# A two-helix minibinder against a Leptospira AcrR family regulator

The binder covers a largely helical surface of an AcrR family transcriptional regulator from Leptospira. Alanines and glycines lie there beside phenylalanines and leucines, with charged side chains around the margin.

Target sequence: MPKIVDHNLYRIELLSKSLPIFVSKGVASVSMRELSKELGVSTGTLYHYFPTKEALFSSMVKHLVTLDAEAIHKLSEDTTSIIDIMNFISGKEMHFLNLILLAIDVKRHLSDSRELQKLVDDSFLAYETALNRFFQKETNGNGGKAFLAFFVGALFLKSKGDEDTSWIEFFEGLGYLGNLFSDQAKNID

Starting binder: MKLTKEEEKENLRFGEDLVNYALDYIYEFLKKKGPSTEELEKQYKKAKEYVRKAFEKQIKKID

Folding the sequences together gives this model.
């Protein structure tokens, strides 16, 4: 049976493999040559799919953010609670931490790139928009932003190996978050 | 990427600011939903102190 190359699937494979390379090397510091070497492809092959490392990075971020936003949207359709969103984030903890670290890397080291600054801003807006579907009636549209901020901050805390501080203990310390999540679950039903 | 110790601390301080933003939002939201109470104020202050201690603990580990 002849091997059929689906260029779209191969392109997506390259995007998925790029995330840890950008995290390891830094967006500003990595070259297309280093990227092709780490991806196991020729530099010419990589340029065929992505004319610049900025194009590769932008495509990767857009792809991953779109998948995440679609998953959050699907959760909101299935009459799920905010607890299910928290479980989704916790199940992909390293993925979200990597994206956050890249956003900070862009803000910190690529401040003069209006394209990449816009990419980061649009990405946070996509998550906020998807999360706001749970809060649209209650919070004048800002609830998703608040939960996004909470999860980003909590991920930084947990990334330092604070396994002694469970998510449950963190919520108990916050008292009223439990009530908000409980009310959201009943409203979804 | 390798983060310097100072960049790691910066990330944690930014994370603390974000959690506090969320706490402040939730506190103001709950005040709007019903009568403000001494218990709401107490829980808000307790949560803020919990957050401060949790982030301080991790920042100390970097040094």
């Amino acid at each position: 049976m002849p091997k059929i190359v689906d260029h779209n699937l191969y392109r997506i494979e390259l995007l998925s493999k790029s995330l840890p390379i950008f995290v390891s090397k830094g967006v500003a510091s990595v070259s297309m040559r280093e990227l092709s070497k780490e991806l196991g492809v020729s530099t010419g092959t990589l340029y065929h799919y992505f004319p610049t490392k900025e194009a590769l990075f932008s495509s990767m971020v857009k792809h991953l953010v779109t998948l995440d936003a679609e998953a959050i949207h699907k959760l909101s359709e299935d009459t799920t609670s905010i607890i299910d969103i928290m479980n989704f984030i916790s199940g992909k903890e390293m993925h979200f931490l990597n994206l956050i670290l890249l956003a900070i890397d862009v803000k910190r080291h690529l401040s003069d790139s209006r394209e990449l600054q816009k990419l980061v801003d649009d990405s946070f807006l996509a998550y906020e928009t998807a999360l706001n579907r749970f809060f649209q009636k209650e919070t004048n549209g800002n609830g998703g932003k608040a939960f996004l901020a909470f999860f980003v901050g909590a991920l930084f805390l947990k990334s330092k190996g604070d396994e002694d501080t469970s998510w449950i203990e963190f919520f108990e310390g916050l008292g009223y978050l439990g009530n908000l999540f409980s009310d959201q679950a009943k409203n979804i039903d | 990427m390798k983060l310097t110790k100072e960049e790691e601390k910066e990330n944690l301080r930014f994370g603390e600011d974000l959690v506090n933003y969320a706490l402040d939002y939730i506190y103001e939201f709950l005040k709007k939903k019903g009568p403000s109470t001494e218990e709401l104020e107490k829980q808000y202050k307790k949560a803020k102190e919990y957050v401060r201690k949790a982030f301080e603990k991790q920042i100390k580990k970097i040094d």

All structures and effects on binding are computed rather than measured, and may be mistaken. Each design is compared with the parent sequence, the most favorable one up to that point. Replacements are always in the binder, and residues numbered above 63 belong to the target.

## 1. L12H and L23F

Together, L12H and L23F are predicted to be very harmful. In the parent sequence, these first-helix leucines rest against Lys160 and Leu174, respectively. With rings in their place, no reliable binding arrangement emerges, so neither replacement can be singled out.

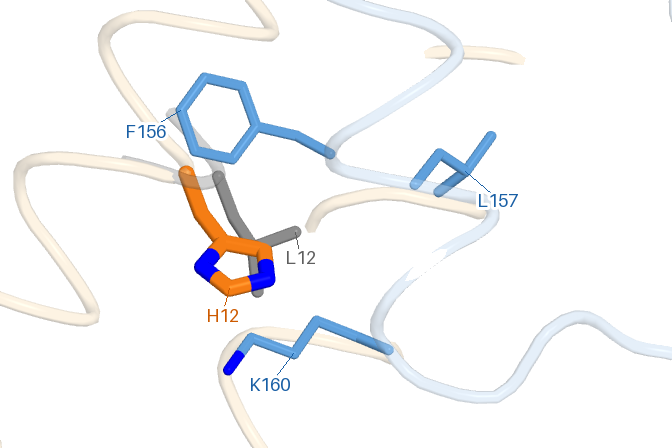
L12H near Phe156, Leu157 and Lys160, with the old side chain gray, the new one orange and target residues blue. Only one of the repeated predictions is pictured each time, with dashes for its possible hydrogen bonds; the text goes by what most predictions agree on, which may be fewer bonds.

## 2. M1N and E7S

The design with M1N and E7S is predicted to bind much more weakly. Binder Met1 forms backbone hydrogen bonds with the target's Val23 and Ser24 and also touches Leu101 and Asp105. Asn1 holds no lasting contact, although Ser7 hydrogen-bonds to Arg108, which Glu7 lay against. Methionine's nonpolar side chain may help secure the terminus.

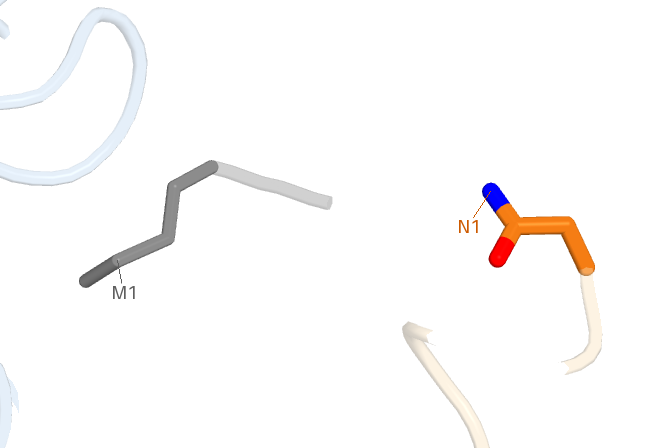
M1N, with the old binder laid onto the new pose and no target residue near enough to draw.

## 3. E39K and A54G

Combining E39K and A54G is expected to reduce affinity. In the second helix, Lys39 meets Tyr176 more fully than glutamate does, but Gly54 nearly loses alanine's contact with Leu157. Glycine removes a methyl group and tends to destabilize helices, which may outweigh the gain.

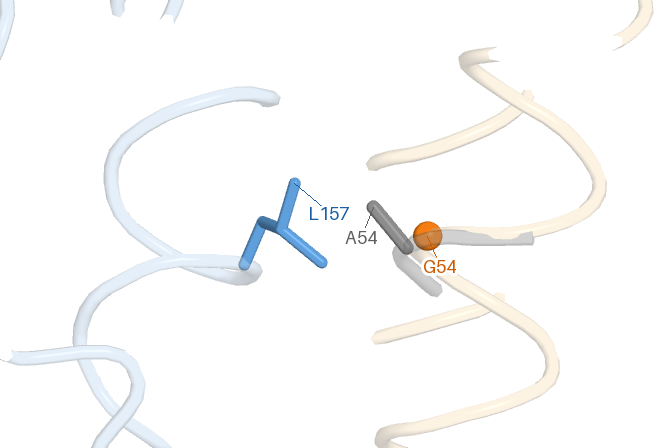
A54G beside the target's Leu157.

## 4. F14Q and E39Q

F14Q with E39Q is computed to be strongly unfavorable. Binder Phe14 lies against Phe156, while Glu39 only grazes Tyr176, and neither glutamine engages the target consistently. The lost aromatic pairing is the likelier cause, though it is not tested separately.

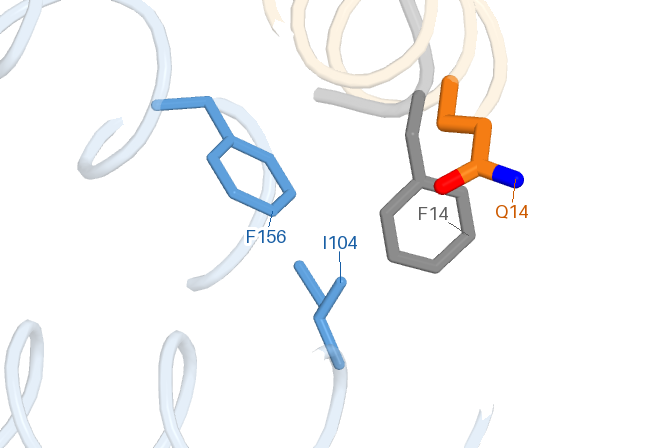
F14Q near the target's Ile104 and Phe156.

## 5. E7Q

On its own, E7Q is predicted to be harmful. Binder Glu7 lies along Arg108, whereas Gln7 scarcely reaches it. The two side chains are similar in size, suggesting that negative charge helps hold this one near the arginine.

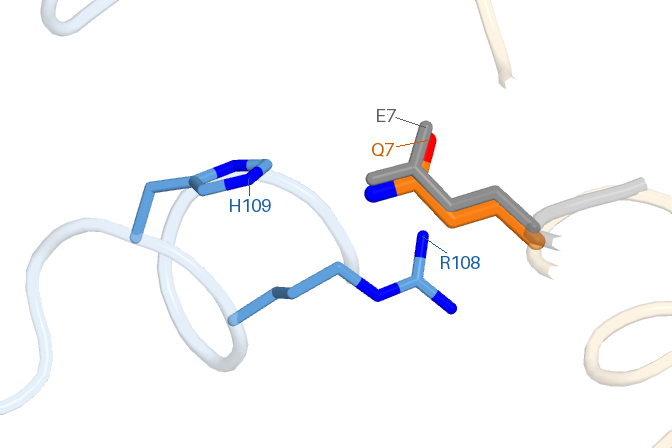
E7Q near the target's Arg108 and His109.

## 6. G15F and Y21F

G15F and Y21F are expected to reduce affinity sharply. Binder Gly15 lightly touches Gly153 and Phe156, and Tyr21 covers Lys145, Ala146 and Ala149. The new complex cannot be modelled with confidence. A ring in glycine's narrow space seems more disruptive than a missing tyrosine hydroxyl, but either could contribute.

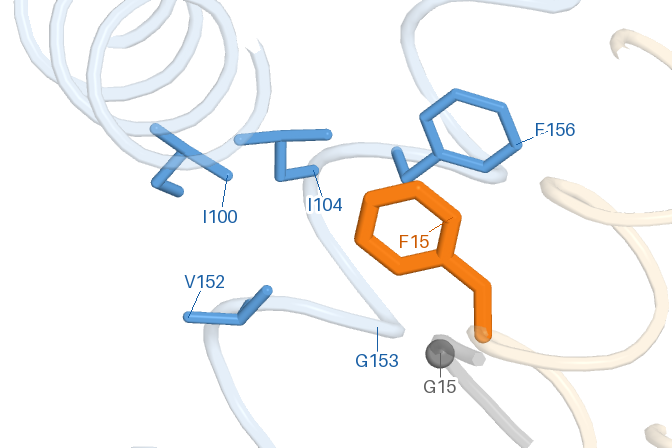
G15F among the target's Ile100, Ile104, Val152, Gly153 and Phe156.

## 7. E8D and L18Y

With E8D and L18Y, the binder is predicted to bind far more weakly. Asp8 keeps the salt bridge to Lys160, and Tyr18 keeps leucine's neighbors, Ala149 and Val152. However, binder Tyr25 loses its hydrogen bond to the Gly143 backbone, perhaps because the bulkier ring at 18 shifts the helix.

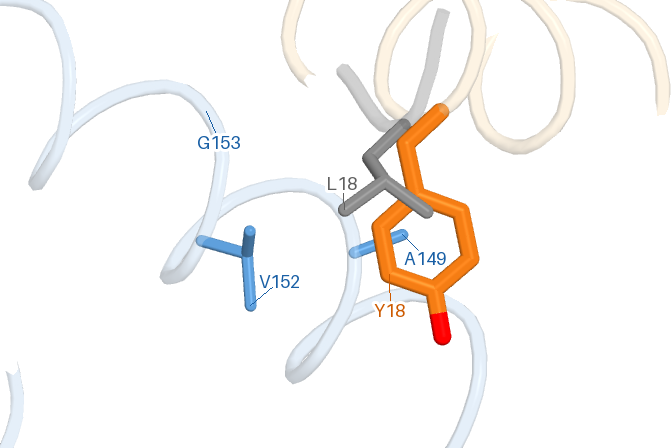
L18Y facing the target's Ala149, Val152 and Gly153.

## 8. P35E

P35E is predicted to be helpful, and this design becomes the parent sequence. Neither residue at this position, in the loop between the helices, touches the target consistently. Elsewhere, binder Val19 gains Phe150, and binder Met1 loses its packing against target Val23. These small shifts do not clearly explain the benefit.

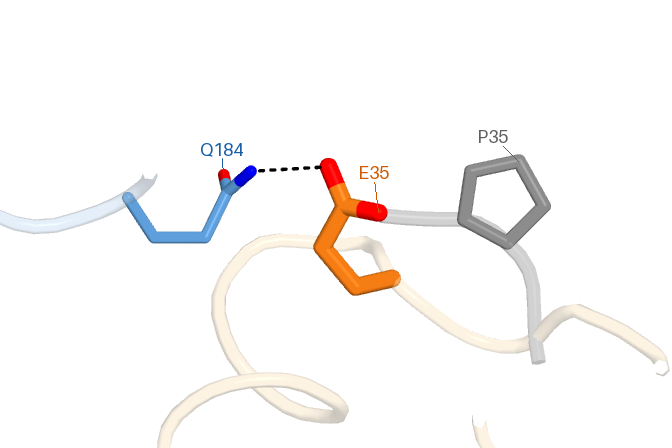
P35E with the target's Gln184.

## 9. I26L

I26L is predicted to be harmless but brings no clear gain, so it is not kept. Binder Ile26 touches Phe181, while Leu26 also reaches Leu177 and Gln184. Either branched side chain apparently suits this mostly nonpolar patch.

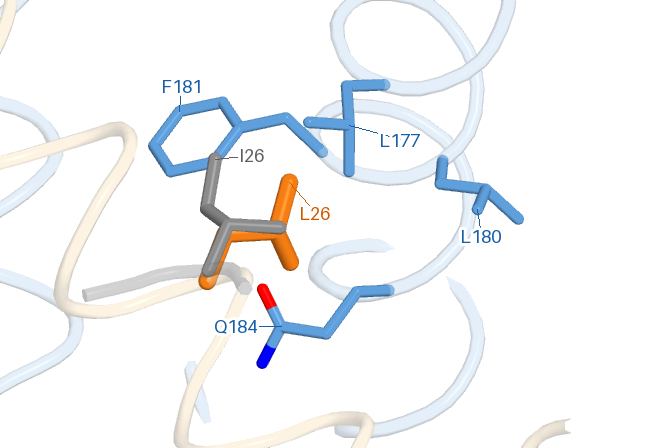
I26L near the target's Leu177, Leu180, Phe181 and Gln184.

## 10. N11H and A22R

The pair N11H and A22R is computed to be highly unfavorable. Binder Asn11 hydrogen-bonds to Arg108 and touches Phe156, while Ala22 nestles against Ala146 and Phe150. The new design has no dependable placement on the target. Burying arginine's charge in alanine's space is plausibly costly, and histidine may disturb the hydrogen bond.

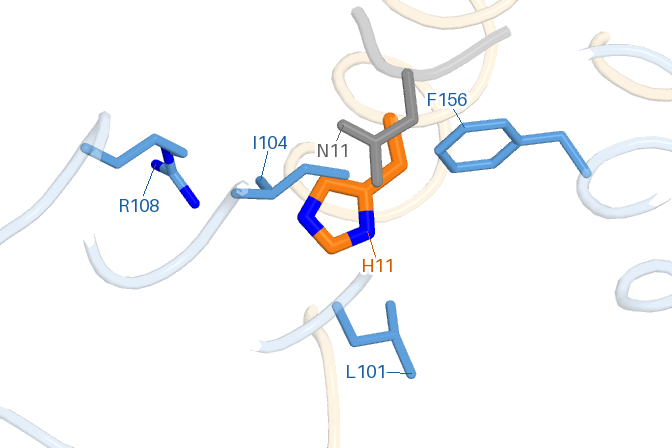
N11H near the target's Leu101, Ile104, Arg108 and Phe156.

## 11. F29K and V51F

F29K and V51F are expected to enhance affinity, and both enter the parent sequence. Binder Phe29 only brushes Gln184, whereas Lys29 lies against the oppositely charged Glu138. In the second helix, Val51 hardly reaches Leu174, but Phe51 meets Phe150, Leu157, Phe170 and Leu174. Filling this hydrophobic hollow is an appealing explanation, although lysine may share the credit.

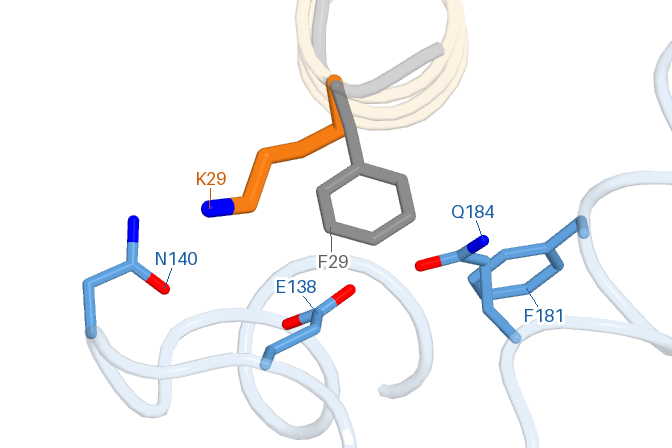
F29K near the target's Glu138, Asn140, Phe181 and Gln184.

## 12. L18N and Q43N

L18N with Q43N is computed to be roughly neutral, and the parent sequence stands. Asn18 retains contact with Ala149 and Val152, as Asn43 does with Tyr176. Asparagine is close to leucine in size, so fit may matter more than hydrophobicity at 18.

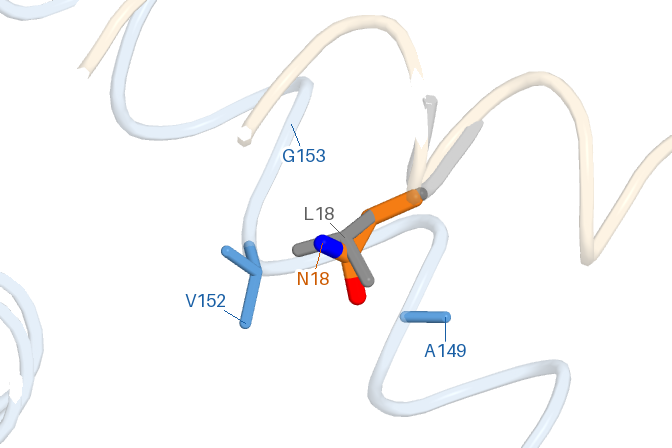
L18N facing the target's Ala149, Val152 and Gly153.

## 13. E7D and Y21R

Introducing E7D and Y21R is predicted to be severely harmful. Asp7 keeps the charge but is shorter, and only skims Arg108. Arg21 gives up tyrosine's hold on Lys145, Ala146 and Ala149, possibly repelled by the lysine. Binder Tyr25 also loses its hydrogen bond to Gly143.

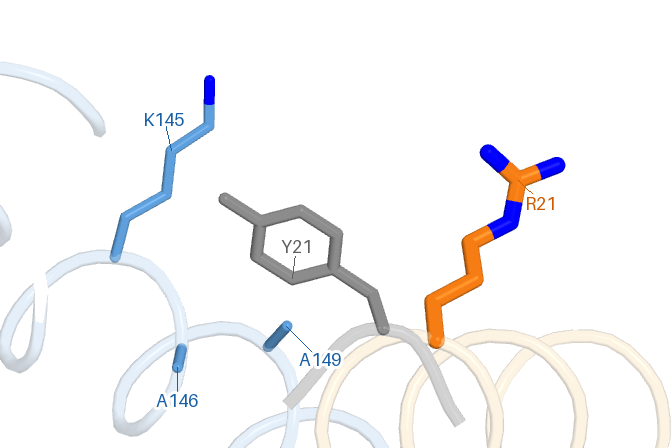
Y21R near the target's Lys145, Ala146 and Ala149.

## 14. I26L and L30G

The design carrying I26L and L30G is predicted to bind more tightly and becomes the parent sequence. Gly30 largely gives up leucine's contacts with Leu177 and Leu180, while Leu26 adds Leu180 to isoleucine's partners, Leu177 and Phe181. Binder Lys29 leaves Glu138, hydrogen-bonds to the backbones of Leu180 and Phe181, and forms a salt bridge with Asp183.

Glycine may make room for this rearrangement. I26L alone was computed to be neutral, but in an earlier parent sequence, so the credit stays with the pair.

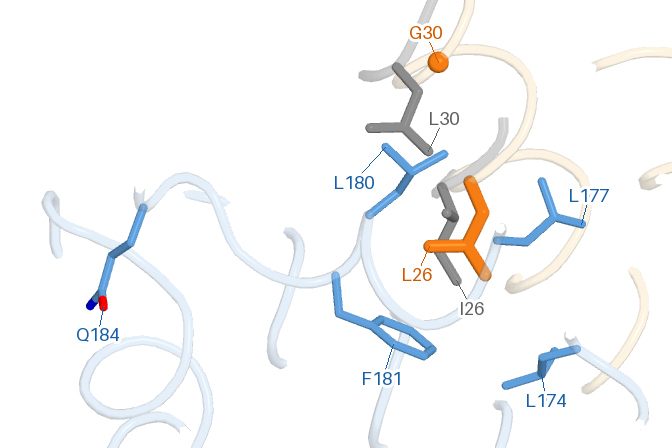
I26L and L30G near the target's Leu174, Leu177, Leu180, Phe181 and Gln184.

## 15. Y21E and A22W

Y21E plus A22W is expected to reduce affinity greatly. Glu21 retains only a trace of tyrosine's contacts, at Ala149. Trp22 extends beyond alanine's partner Phe150 to Ala146, Phe171 and Phe181, yet binder Val19 loses Phe150 and Tyr25 loses its Gly143 hydrogen bond. The large ring may gain contacts by displacing its neighbors.

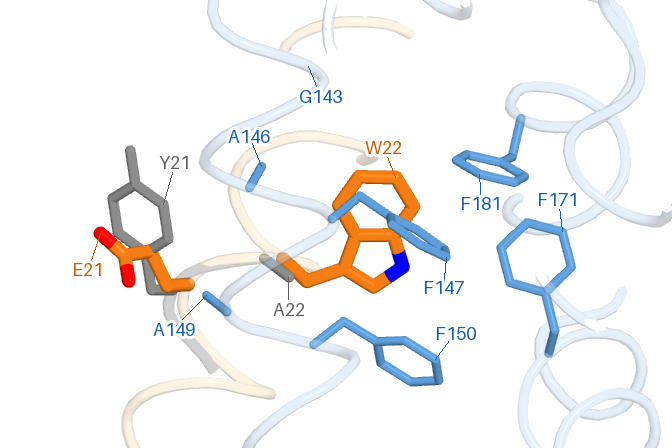
A22W and Y21E near the target's Gly143, Ala146, Ala149, Phe150, Phe171 and Phe181.

## 16. L18F

L18F is computed to be unfavorable and is not kept. Phe18 still meets Ala149 and Val152, but binder Tyr21 loses Ala149 and binder Gln58 loses Leu157. Taken with the tyrosine and asparagine designs, this suggests that the site has little room for an aromatic ring.

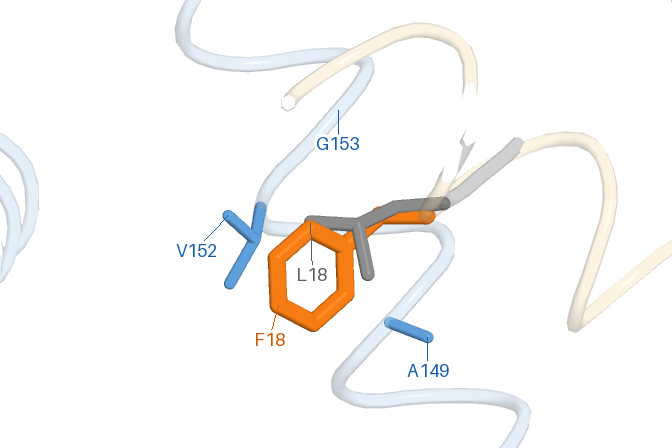
L18F facing the target's Ala149, Val152 and Gly153.

## What the target asks of a binder

Design 14 is the best overall, combining I26L, F29K, L30G, P35E and V51F. Its interface is modelled with confidence, and it is predicted to bind far more tightly than the starting binder.

Final binder: MKLTKEEEKENLRFGEDLVNYALDYLYEKGKKKGESTEELEKQYKKAKEYFRKAFEKQIKKID

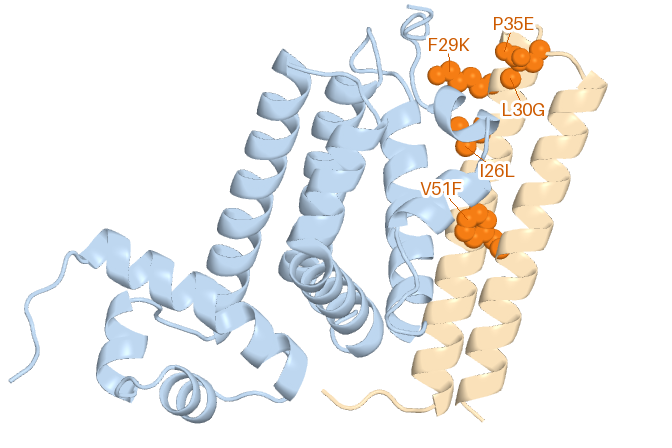
The final complex, with the target pale blue, the binder pale orange and the changed side chains as orange spheres.

The predictions favor a hydrophobic center, with binder Phe51 against Phe150, Leu157 and Phe170, and Leu26 against Leu177, Leu180 and Phe181. Where the binder meets the target helix running from Lys145 to Lys160, they favor compact residues at 15, 18, 22 and 54, with tyrosines at 21 and 25 covering one end.

At the margins, they favor binder Met1 beside target Val23 and Ser24, and complementary polar groups: Glu7, Glu10 and Asn11 at Arg108, Glu8 at Lys160, and Lys29 at Asp183 with glycine following it. Glu35 hydrogen-bonds to Tyr176 in the final model.

The clearest things to avoid, each computed to be unfavorable alone, are glutamine at 7 and phenylalanine at 18. Paired replacements also caution against bulk at 15 or 22, charge at 21, glycine at 54, and giving up Met1 or Phe14.